# Reshaping a nanobody against 4-carboxymuconolactone decarboxylase

How do you hold on to a surface where helices end and loops begin? Glycine and alanine offer little side chain to grip, polar backbone groups need well-aimed partners, and charged residues nearby are comfortable in water. That is the problem posed by our site on 4-carboxymuconolactone decarboxylase from Rhodobacterales.

The target sequence, possibly one domain of the enzyme: MSERMKQGMATRRRVLGNAHVDRAEAAKDGFDAPFQEMITEAAWGHVWSRGTITDRERSMLTIALLAGLGNDAELALHVRATANTGASREDVLEALMHVAIYAGVPRANHAIGIAKRTFEEMGAA

The starting binder, a 125-residue nanobody: EVQLLESGGGLVQPGGSLRLSCAASGRPLSNYEVGWFRQAPGKGREFVATINWNGKNTYYGDSVKGRFTISRDNSKNTAYLQMNSLRAEDTAVYYCAAGGNLGYKYPNENLIHYWGQGTQVTVSS

A model of the two together, with the target as the first chain:
Amino acid sequence: MSERMKQGMATRRRVLGNAHVDRAEAAKDGFDAPFQEMITEAAWGHVWSRGTITDRERSMLTIALLAGLGNDAELALHVRATANTGASREDVLEALMHVAIYAGVPRANHAIGIAKRTFEEMGAA
Amino acid sequence: EVQLLESGGGLVQPGGSLRLSCAASGRPLSNYEVGWFRQAPGKGREFVATINWNGKNTYYGDSVKGRFTISRDNSKNTAYLQMNSLRAEDTAVYYCAAGGNLGYKYPNENLIHYWGQGTQVTVSS
Repeated sequence: MSERMKQGMATRRRVLGNAHVDRAEAAKDGFDAPFQEMITEAAWGHVWSRGTITDRERSMLTIALLAGLGNDAELALHVRATANTGASREDVLEALMHVAIYAGVPRANHAIGIAKRTFEEMGAA
Repeated sequence: EVQLLESGGGLVQPGGSLRLSCAASGRPLSNYEVGWFRQAPGKGREFVATINWNGKNTYYGDSVKGRFTISRDNSKNTAYLQMNSLRAEDTAVYYCAAGGNLGYKYPNENLIHYWGQGTQVTVSS
């Protein structure tokens, strides 16, 4: 396992949580393993492991991009990840207000709905 | 920004009770998870309790579990720490804290966004 891959997996677990990563690793098989390894090195090892900005700031950027692109499942995942990255509900709201301006109000309103449901699920656990 | 102001500290006899308040100003506390920490003279800061944004999840340090209750009233922009059965070892400056990752086990102080100034609690005969 490369040093980048080891760093990427550690960062992935820090950001998404061990329970989530354990489920994802258990679901991985020969079909998607090369893709999952590439993403672990690229997203987590090369980008998220950079110390230039905080995990909190990276969460806000990621949430805004996913919301703007309409990636509902990944948006919910990264709203849950704020429990590990330290982004607040206010930080998430600020990111989604940016989405309203630059990607459109209907897209942002939809994303706000997902964030609200996700926060309620986190509070119920 | 959020400004946190603690109140309700003072001198109390062993076995007594106090209720600490943490009043927030600037922006809604309901977008933050709230914690209480304490620091006795010459000691490090100790985790006391956390409560998530909607009040449904609480977590307590072992030394206070069963005696202290954290709560919040988002309509008043205020969080509380009810301290019962106080002991001499509870003597400390108590700090209110707000962040995005306080309502879960093993809160990470590095993810706290705002700290209050502290209120003195003294438990003495």

Every structure and binding effect here is a computational prediction, not a laboratory measurement. Numbering runs sequentially along each chain rather than following an antibody scheme.

All mutations are in the nanobody's binding loops, CDR1, CDR2 and CDR3. Each trial is compared with the best design so far, which we call the reference. We begin with the starting binder, which has no reliably predicted position on the target.

## Trial 1: asparagine in place of Trp53, tryptophan in place of Asn57

Computed binding goes down, and we keep the starting binder. The swap moves a large aromatic ring along CDR2, but neither version settles convincingly on the target, so contacts cannot explain the loss.

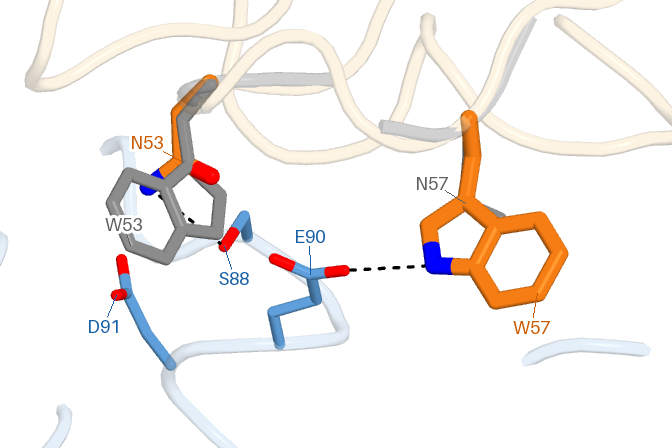
Asn53 and Trp57 near target Ser88, Glu90 and Asp91, with the old binder laid onto the new pose; old side chains are gray, new ones orange and target residues blue. Only one of the repeated predictions is pictured each time, with dashes for its possible hydrogen bonds; a bond that most other predictions lack is treated as absent in the text.

## Trial 2: glutamine in place of Asn57, histidine in place of Asn101

The modelled interface improves greatly, and this becomes the reference. We now have a credible pose. In CDR2, Gln57 hydrogen-bonds to the target's Met122 backbone and rests against Gly123; in CDR3, His101 lies against target Ala83. Glutamine carries the same amide as asparagine on a longer arm, which may help it reach, although the credit belongs to the pair.

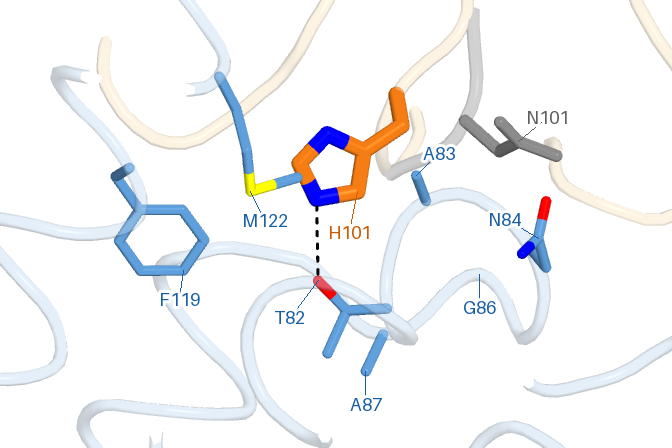
Histidine in place of Asn101, with target Thr82, Ala83, Asn84, Gly86, Ala87, Phe119 and Met122.

## Trial 3: serine in place of Asn52, serine in place of Gly100

This pair is computed to be strongly unfavorable and is dropped. In the reference, Asn52 in CDR2 only grazes target Gly123, and Gly100 in CDR3 brushes the target's Gly86, Ala87 and Ser88. With the serines, the pose becomes uncertain. Perhaps the CDR3 loop needs glycine's small size or backbone freedom.

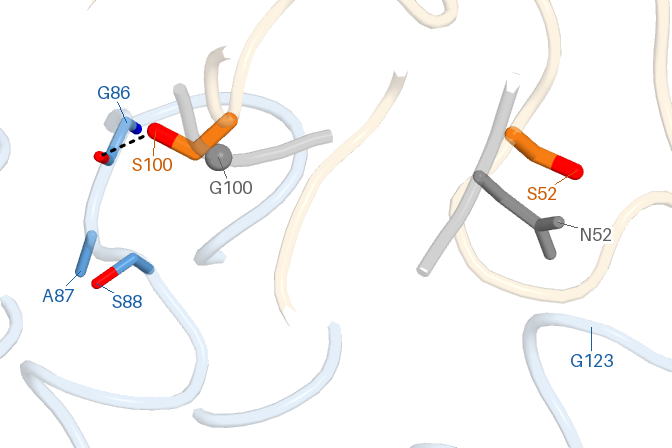
Serines in place of Gly100 and Asn52, with target Gly86, Ala87, Ser88 and Gly123.

## Trial 4: arginine in place of Asn52, alanine in place of Gly100

Computed binding goes down, so the reference stands. Locally things look attractive: Arg52 hydrogen-bonds to the backbone of target Phe119 and Met122, and Ala100 presses against target Gly86 and Ser88. But the binder's Gln57 loses its bond to Met122, and Leu111 leaves Gly86. The new contacts seem to come at the expense of existing ones.

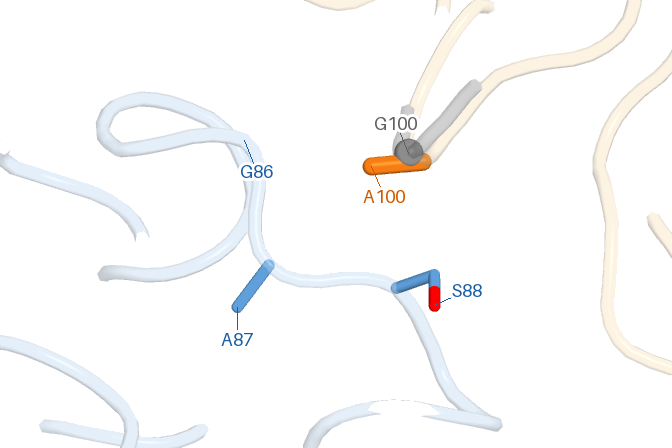
Alanine in place of Gly100, beside target Gly86, Ala87 and Ser88.

## Trial 5: lysine in place of Tyr104

The modelled interface improves, and we carry the lysine forward. The CDR3 tyrosine only skims target Ala83, and its replacement has no persistent contact at all. Elsewhere, the binder's Lys56 comes to rest on target Ala125. The benefit may be indirect, as the local contacts do not explain it.

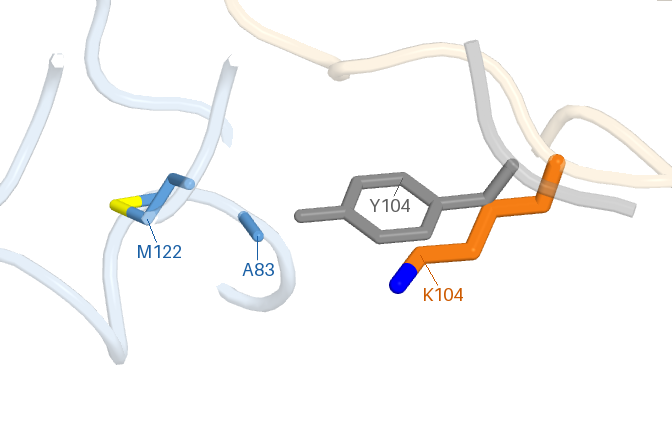
Lysine in place of Tyr104, with target Ala83 and Met122.

## Trial 6: valine in place of Asn52, threonine in place of Leu111

Computed binding goes down sharply, and both mutations are discarded. In the current reference, Asn52 hydrogen-bonds to the target's Gly123 backbone, which valine's hydrocarbon side chain cannot do. Thr111 in CDR3 still meets target Gly86, as leucine does. The disturbance spreads: the binder's Arg27, Lys56 and Gln57 lose their respective interactions with Glu90, Ala125 and Met122.

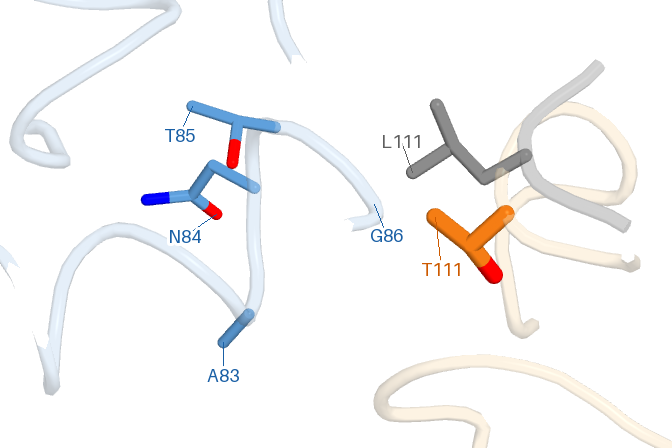
Threonine in place of Leu111, with target Ala83, Asn84, Thr85 and Gly86.

## Trial 7: serine in place of Asn31, threonine in place of Asn52, alanine in place of His113

The modelled interface deteriorates severely, and we keep the reference. Consider what these residues do there. Asn31 in CDR1 bonds to target Arg89 through both backbone and side chain, Asn52 bonds to the Gly123 backbone, and His113 in CDR3 bonds to the Gly86 backbone while lying against target Arg56 and Ser88. With all of them changed, no dependable pose remains, and we cannot apportion the blame.

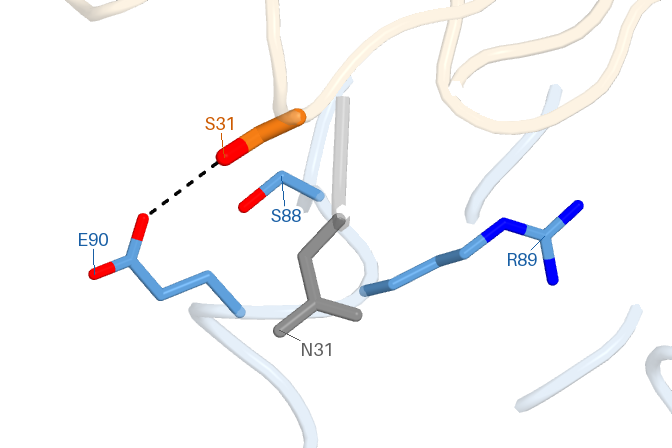
Serine in place of Asn31, with target Ser88, Arg89 and Glu90.

## Trial 8: asparagine in place of His101, glycine in place of Leu102, histidine in place of Leu111

Computed binding goes up, giving us a new reference. His101 by now only grazes target Ala83, whereas Asn101 hydrogen-bonds to target Thr82 and the Ala87 backbone, partly through its own backbone. Gly102 brushes Ala83, replacing a leucine with no lasting contact. His111 covers target Thr85 as well as Gly86. Together, the mutations appear to fit CDR3 more closely to this polar turn.

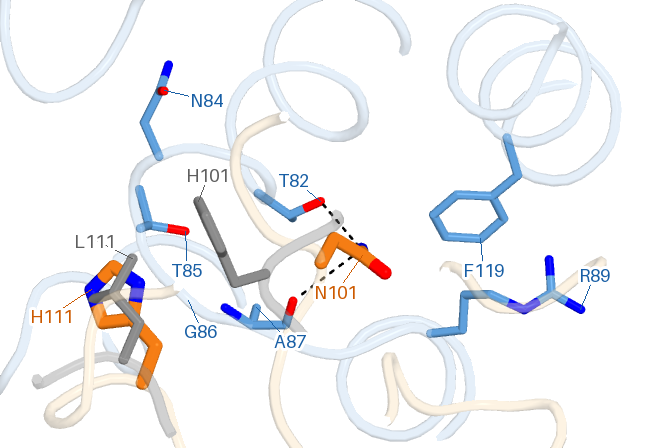
Asparagine in place of His101 and histidine in place of Leu111, with target Thr82, Asn84 to Ala87, Arg89 and Phe119.

## Trial 9: leucine in place of His111, aspartate in place of His113

These mutations are computed to be highly unfavorable and are set aside. In the reference, the histidines cover target Thr85, Gly86, Ser88 and Arg56; without them the pose is unreliable. You might expect aspartate to pair with Arg56, but it is shorter than histidine and, when charged, cannot donate a hydrogen bond to a backbone carbonyl.

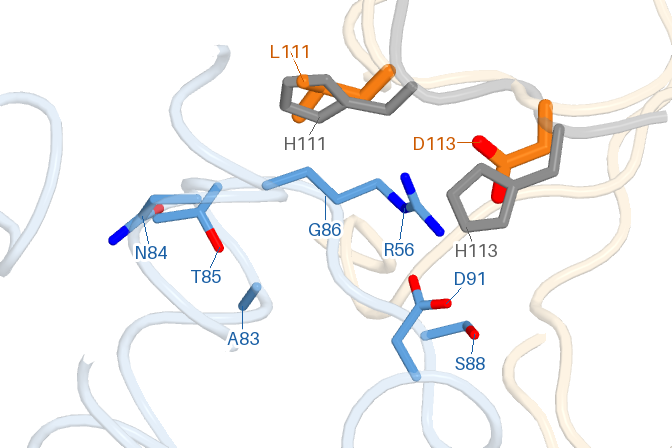
Leucine in place of His111 and aspartate in place of His113, with target Arg56, Ala83 to Gly86, Ser88 and Asp91.

## Trial 10: leucine in place of Ser30, alanine in place of Gly102, glutamine in place of His111

The modelled interface deteriorates, so nothing carries forward. Position 30 in CDR1 loses its backbone bond to target Arg89, Gln111 keeps Gly86 but loses Thr85, and Ala102 merely brushes Ala83, as glycine does. The binder's Asn31, Tyr32 and Asn101 also give up hydrogen bonds. A new salt bridge from Arg27 to target Glu94 apparently cannot compensate.

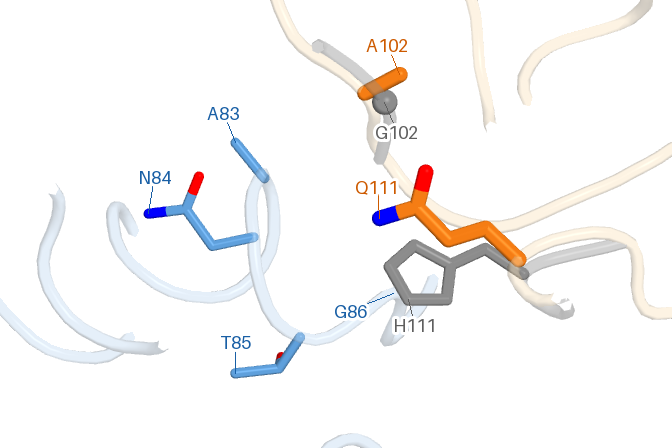
Glutamine in place of His111 and alanine in place of Gly102, with target Ala83 to Gly86.

## Trial 11: valine in place of Arg27, tyrosine in place of Gly99

Computed binding is essentially unchanged, and the reference stays. Val27 in CDR1 still touches target Glu90 but cannot keep arginine's salt bridge. Tyr99 in CDR3 finds no stable partner, where glycine skims target Ser88. The binder's Asn31 gains a hydrogen bond to Glu90, while Tyr32 and Asn101 lose bonds. The salt bridge looks dispensable, at least in this combination.

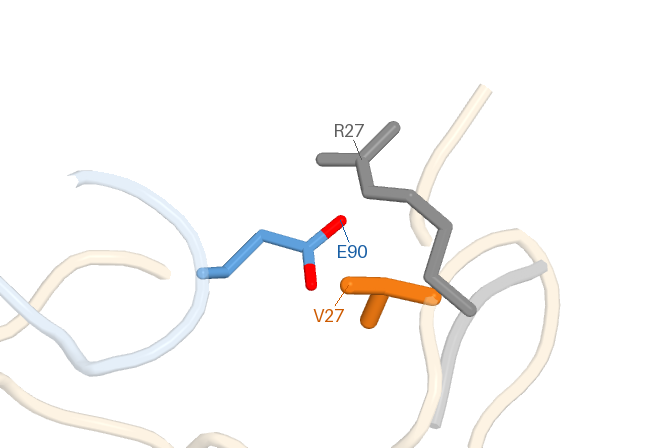
Valine in place of Arg27, beside target Glu90.

## Trial 12: alanine in place of Asn31, aspartate in place of Asn101

Computed binding goes down steeply, and we reject the pair. Ala31 keeps the backbone bond to target Arg89 but loses the side-chain bond and packing there. Asp101 makes only glancing contact, with its bonds to target Thr82 and Ala87 gone. Aspartate has asparagine's shape but trades a donor for a charge, which may suit this backbone-lined spot poorly. The binder's Asn52 also releases Gly123.

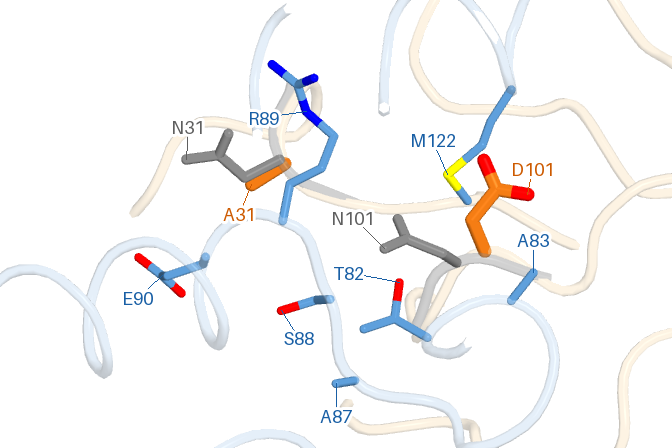
Aspartate in place of Asn101 and alanine in place of Asn31, with target Thr82, Ala83, Ala87 to Glu90 and Met122.

## Trial 13: leucine in place of His111

On its own, this mutation is computed to be unfavorable, so histidine stays. Leucine reaches target Gly86 but not Thr85, and the binder's Asn101 loses its backbone pairing with Ala87, although Lys104 gains a bond to target Asn84. The flat, polar ring probably fits this turn better. The loss is milder than in trial 9, implicating Asp113 in that larger drop.

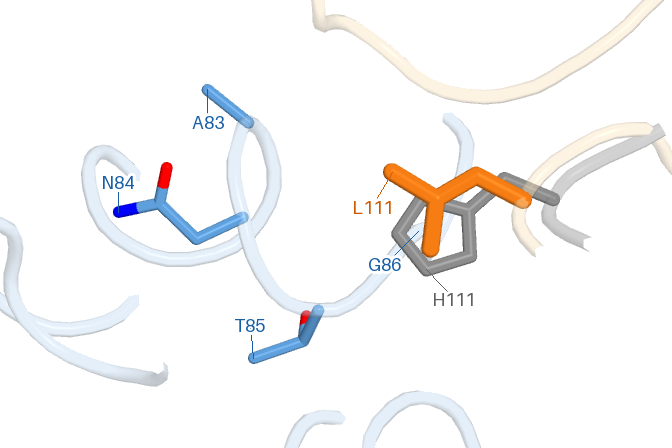
Leucine in place of His111, with target Ala83 to Gly86.

## Trial 14: serine in place of Tyr32, lysine in place of Gly100

The modelled interface deteriorates drastically, and the reference holds. There, Tyr32 in CDR1 lies against target Ser88 and Glu90 and hydrogen-bonds to the glutamate. Serine keeps a hydroxyl but lacks the reach, while lysine adds bulk where Gly100 passes the target loop. Either could explain why the variant has no convincing pose.

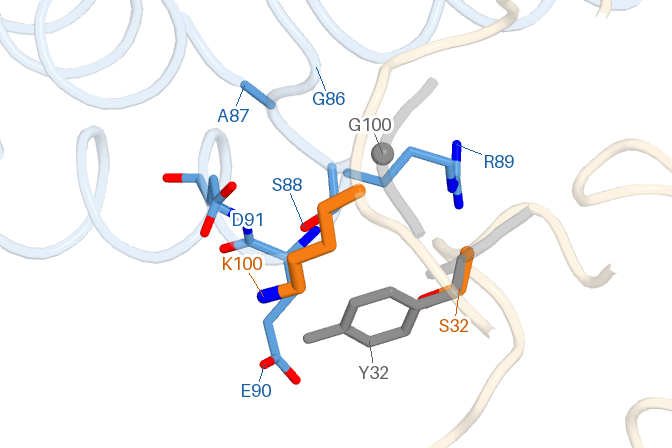
Lysine in place of Gly100 and serine in place of Tyr32, laid onto the earlier design's pose, with target Gly86 to Asp91.

## Trial 15: arginine in place of Asn52, leucine in place of Gly100

Computed binding goes down a long way, and neither mutation is kept. Asn52's bond to target Gly123 and Gly100's light contact give way to an uncertain pose. Arg52 retains a pose alongside the smaller Ala100 in trial 4, which suggests crowding by leucine, though the references differ.

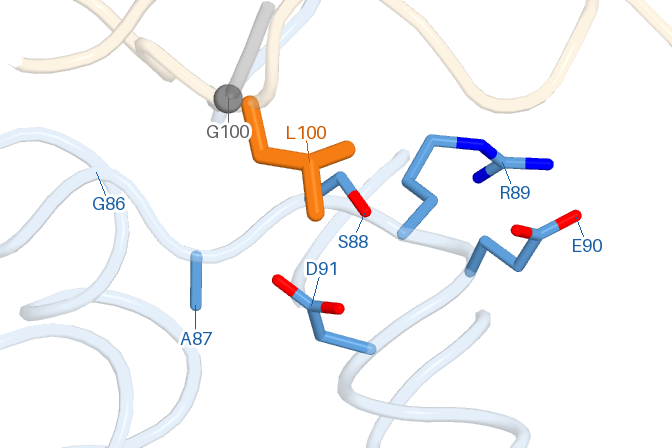
Leucine in place of Gly100, laid onto the earlier design's pose, with target Gly86 to Asp91.

## Trial 16: phenylalanine in place of Trp53

This mutation is computed to be about neutral, and we keep tryptophan. The smaller CDR2 ring still sits against target Arg89 and Phe119, giving up only Glu120. An aromatic face against those first residues seems sufficient.

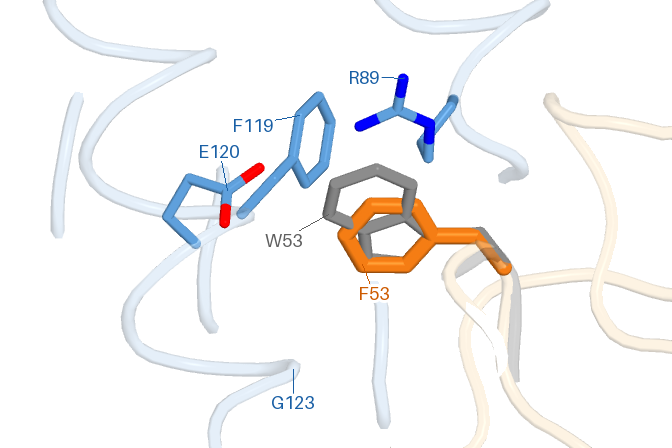
Phenylalanine in place of Trp53, with target Arg89, Phe119, Glu120 and Gly123.

## Trial 17: alanine in place of Glu33, histidine in place of Asn101

The modelled interface improves, and this becomes the reference. Position 33 in CDR1 has no sustained target contact either way. His101 keeps the bond to target Thr82 and trades the Ala87 bonds for packing against Ala83, Arg89, Phe119 and Met122. The binder's Lys104 gains a bond to the Ala83 backbone.

Notice that we have reversed part of trial 8. With different neighbors, histidine now spans both helices, so its value probably depends on context. Removing the Glu33 charge may also contribute.

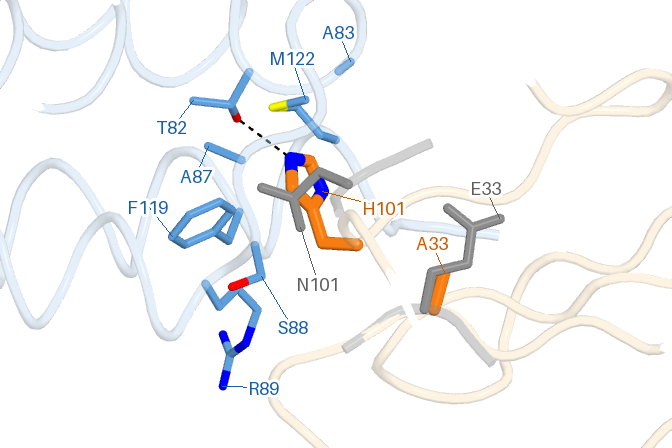
Histidine in place of Asn101 and alanine in place of Glu33, with target Thr82, Ala83, Ala87 to Arg89, Phe119 and Met122.

## Trial 18: lysine in place of Asn31

Computed binding goes down heavily, so asparagine stays. Lys31 touches target Glu90 but loses every interaction with Arg89, plausibly because a long, positive side chain fits badly beside arginine. The binder's Asn52 and Lys56 also let go of Gly123 and Ala125, while Lys104 adds packing on Ala83.

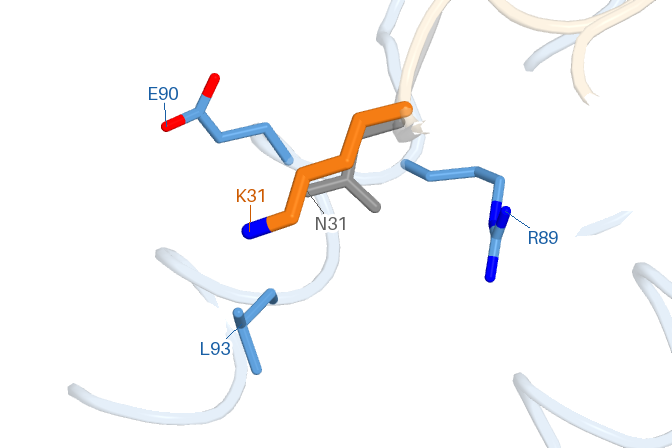
Lysine in place of Asn31, with target Arg89, Glu90 and Leu93.

## What this target wants

The best design comes from trial 17, with a confidently modelled interface and far better predicted binding than the start. It carries Ala33, Gln57, His101, Gly102, Lys104 and His111.

Its sequence: EVQLLESGGGLVQPGGSLRLSCAASGRPLSNYAVGWFRQAPGKGREFVATINWNGKQTYYGDSVKGRFTISRDNSKNTAYLQMNSLRAEDTAVYYCAAGGHGGKKYPNENHIHYWGQGTQVTVSS

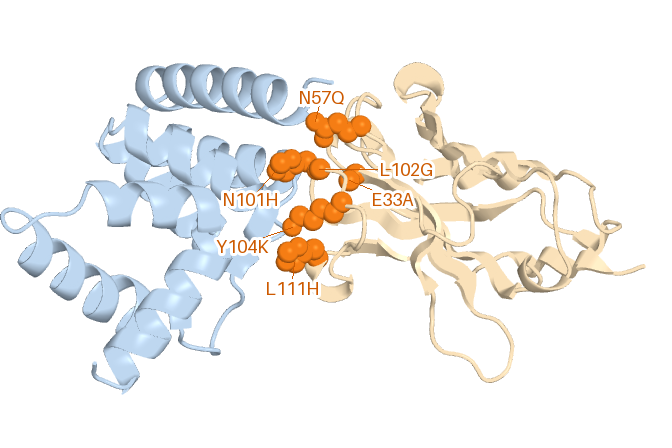
The whole final complex, with the target pale blue, the binder pale orange and side chains that differ from the start as orange spheres.

The predictions favor neutral polar side chains that can bond to exposed backbone. In CDR2, Asn52, Asn54 and Gln57 hold the target's Met122 to Ala124 stretch. In CDR3, His111 and His113 grip the turn from Asn84 to Ser88, while His101 bonds to Thr82 and bridges the helices. In CDR1, Asn31 engages target Arg89, and Tyr32 engages Glu90. Position 53 suits an aromatic ring, either tryptophan or phenylalanine.

The clearest things to avoid are lysine at binder position 31 and leucine at 111, each computed to be unfavorable alone. The predictions also favor keeping Gly100 and Asn52 and avoiding aspartate at 101 or 113, though that evidence comes from combined mutations. Overall, they favor a close, hydrogen-bonded fit over added bulk or charge pairing.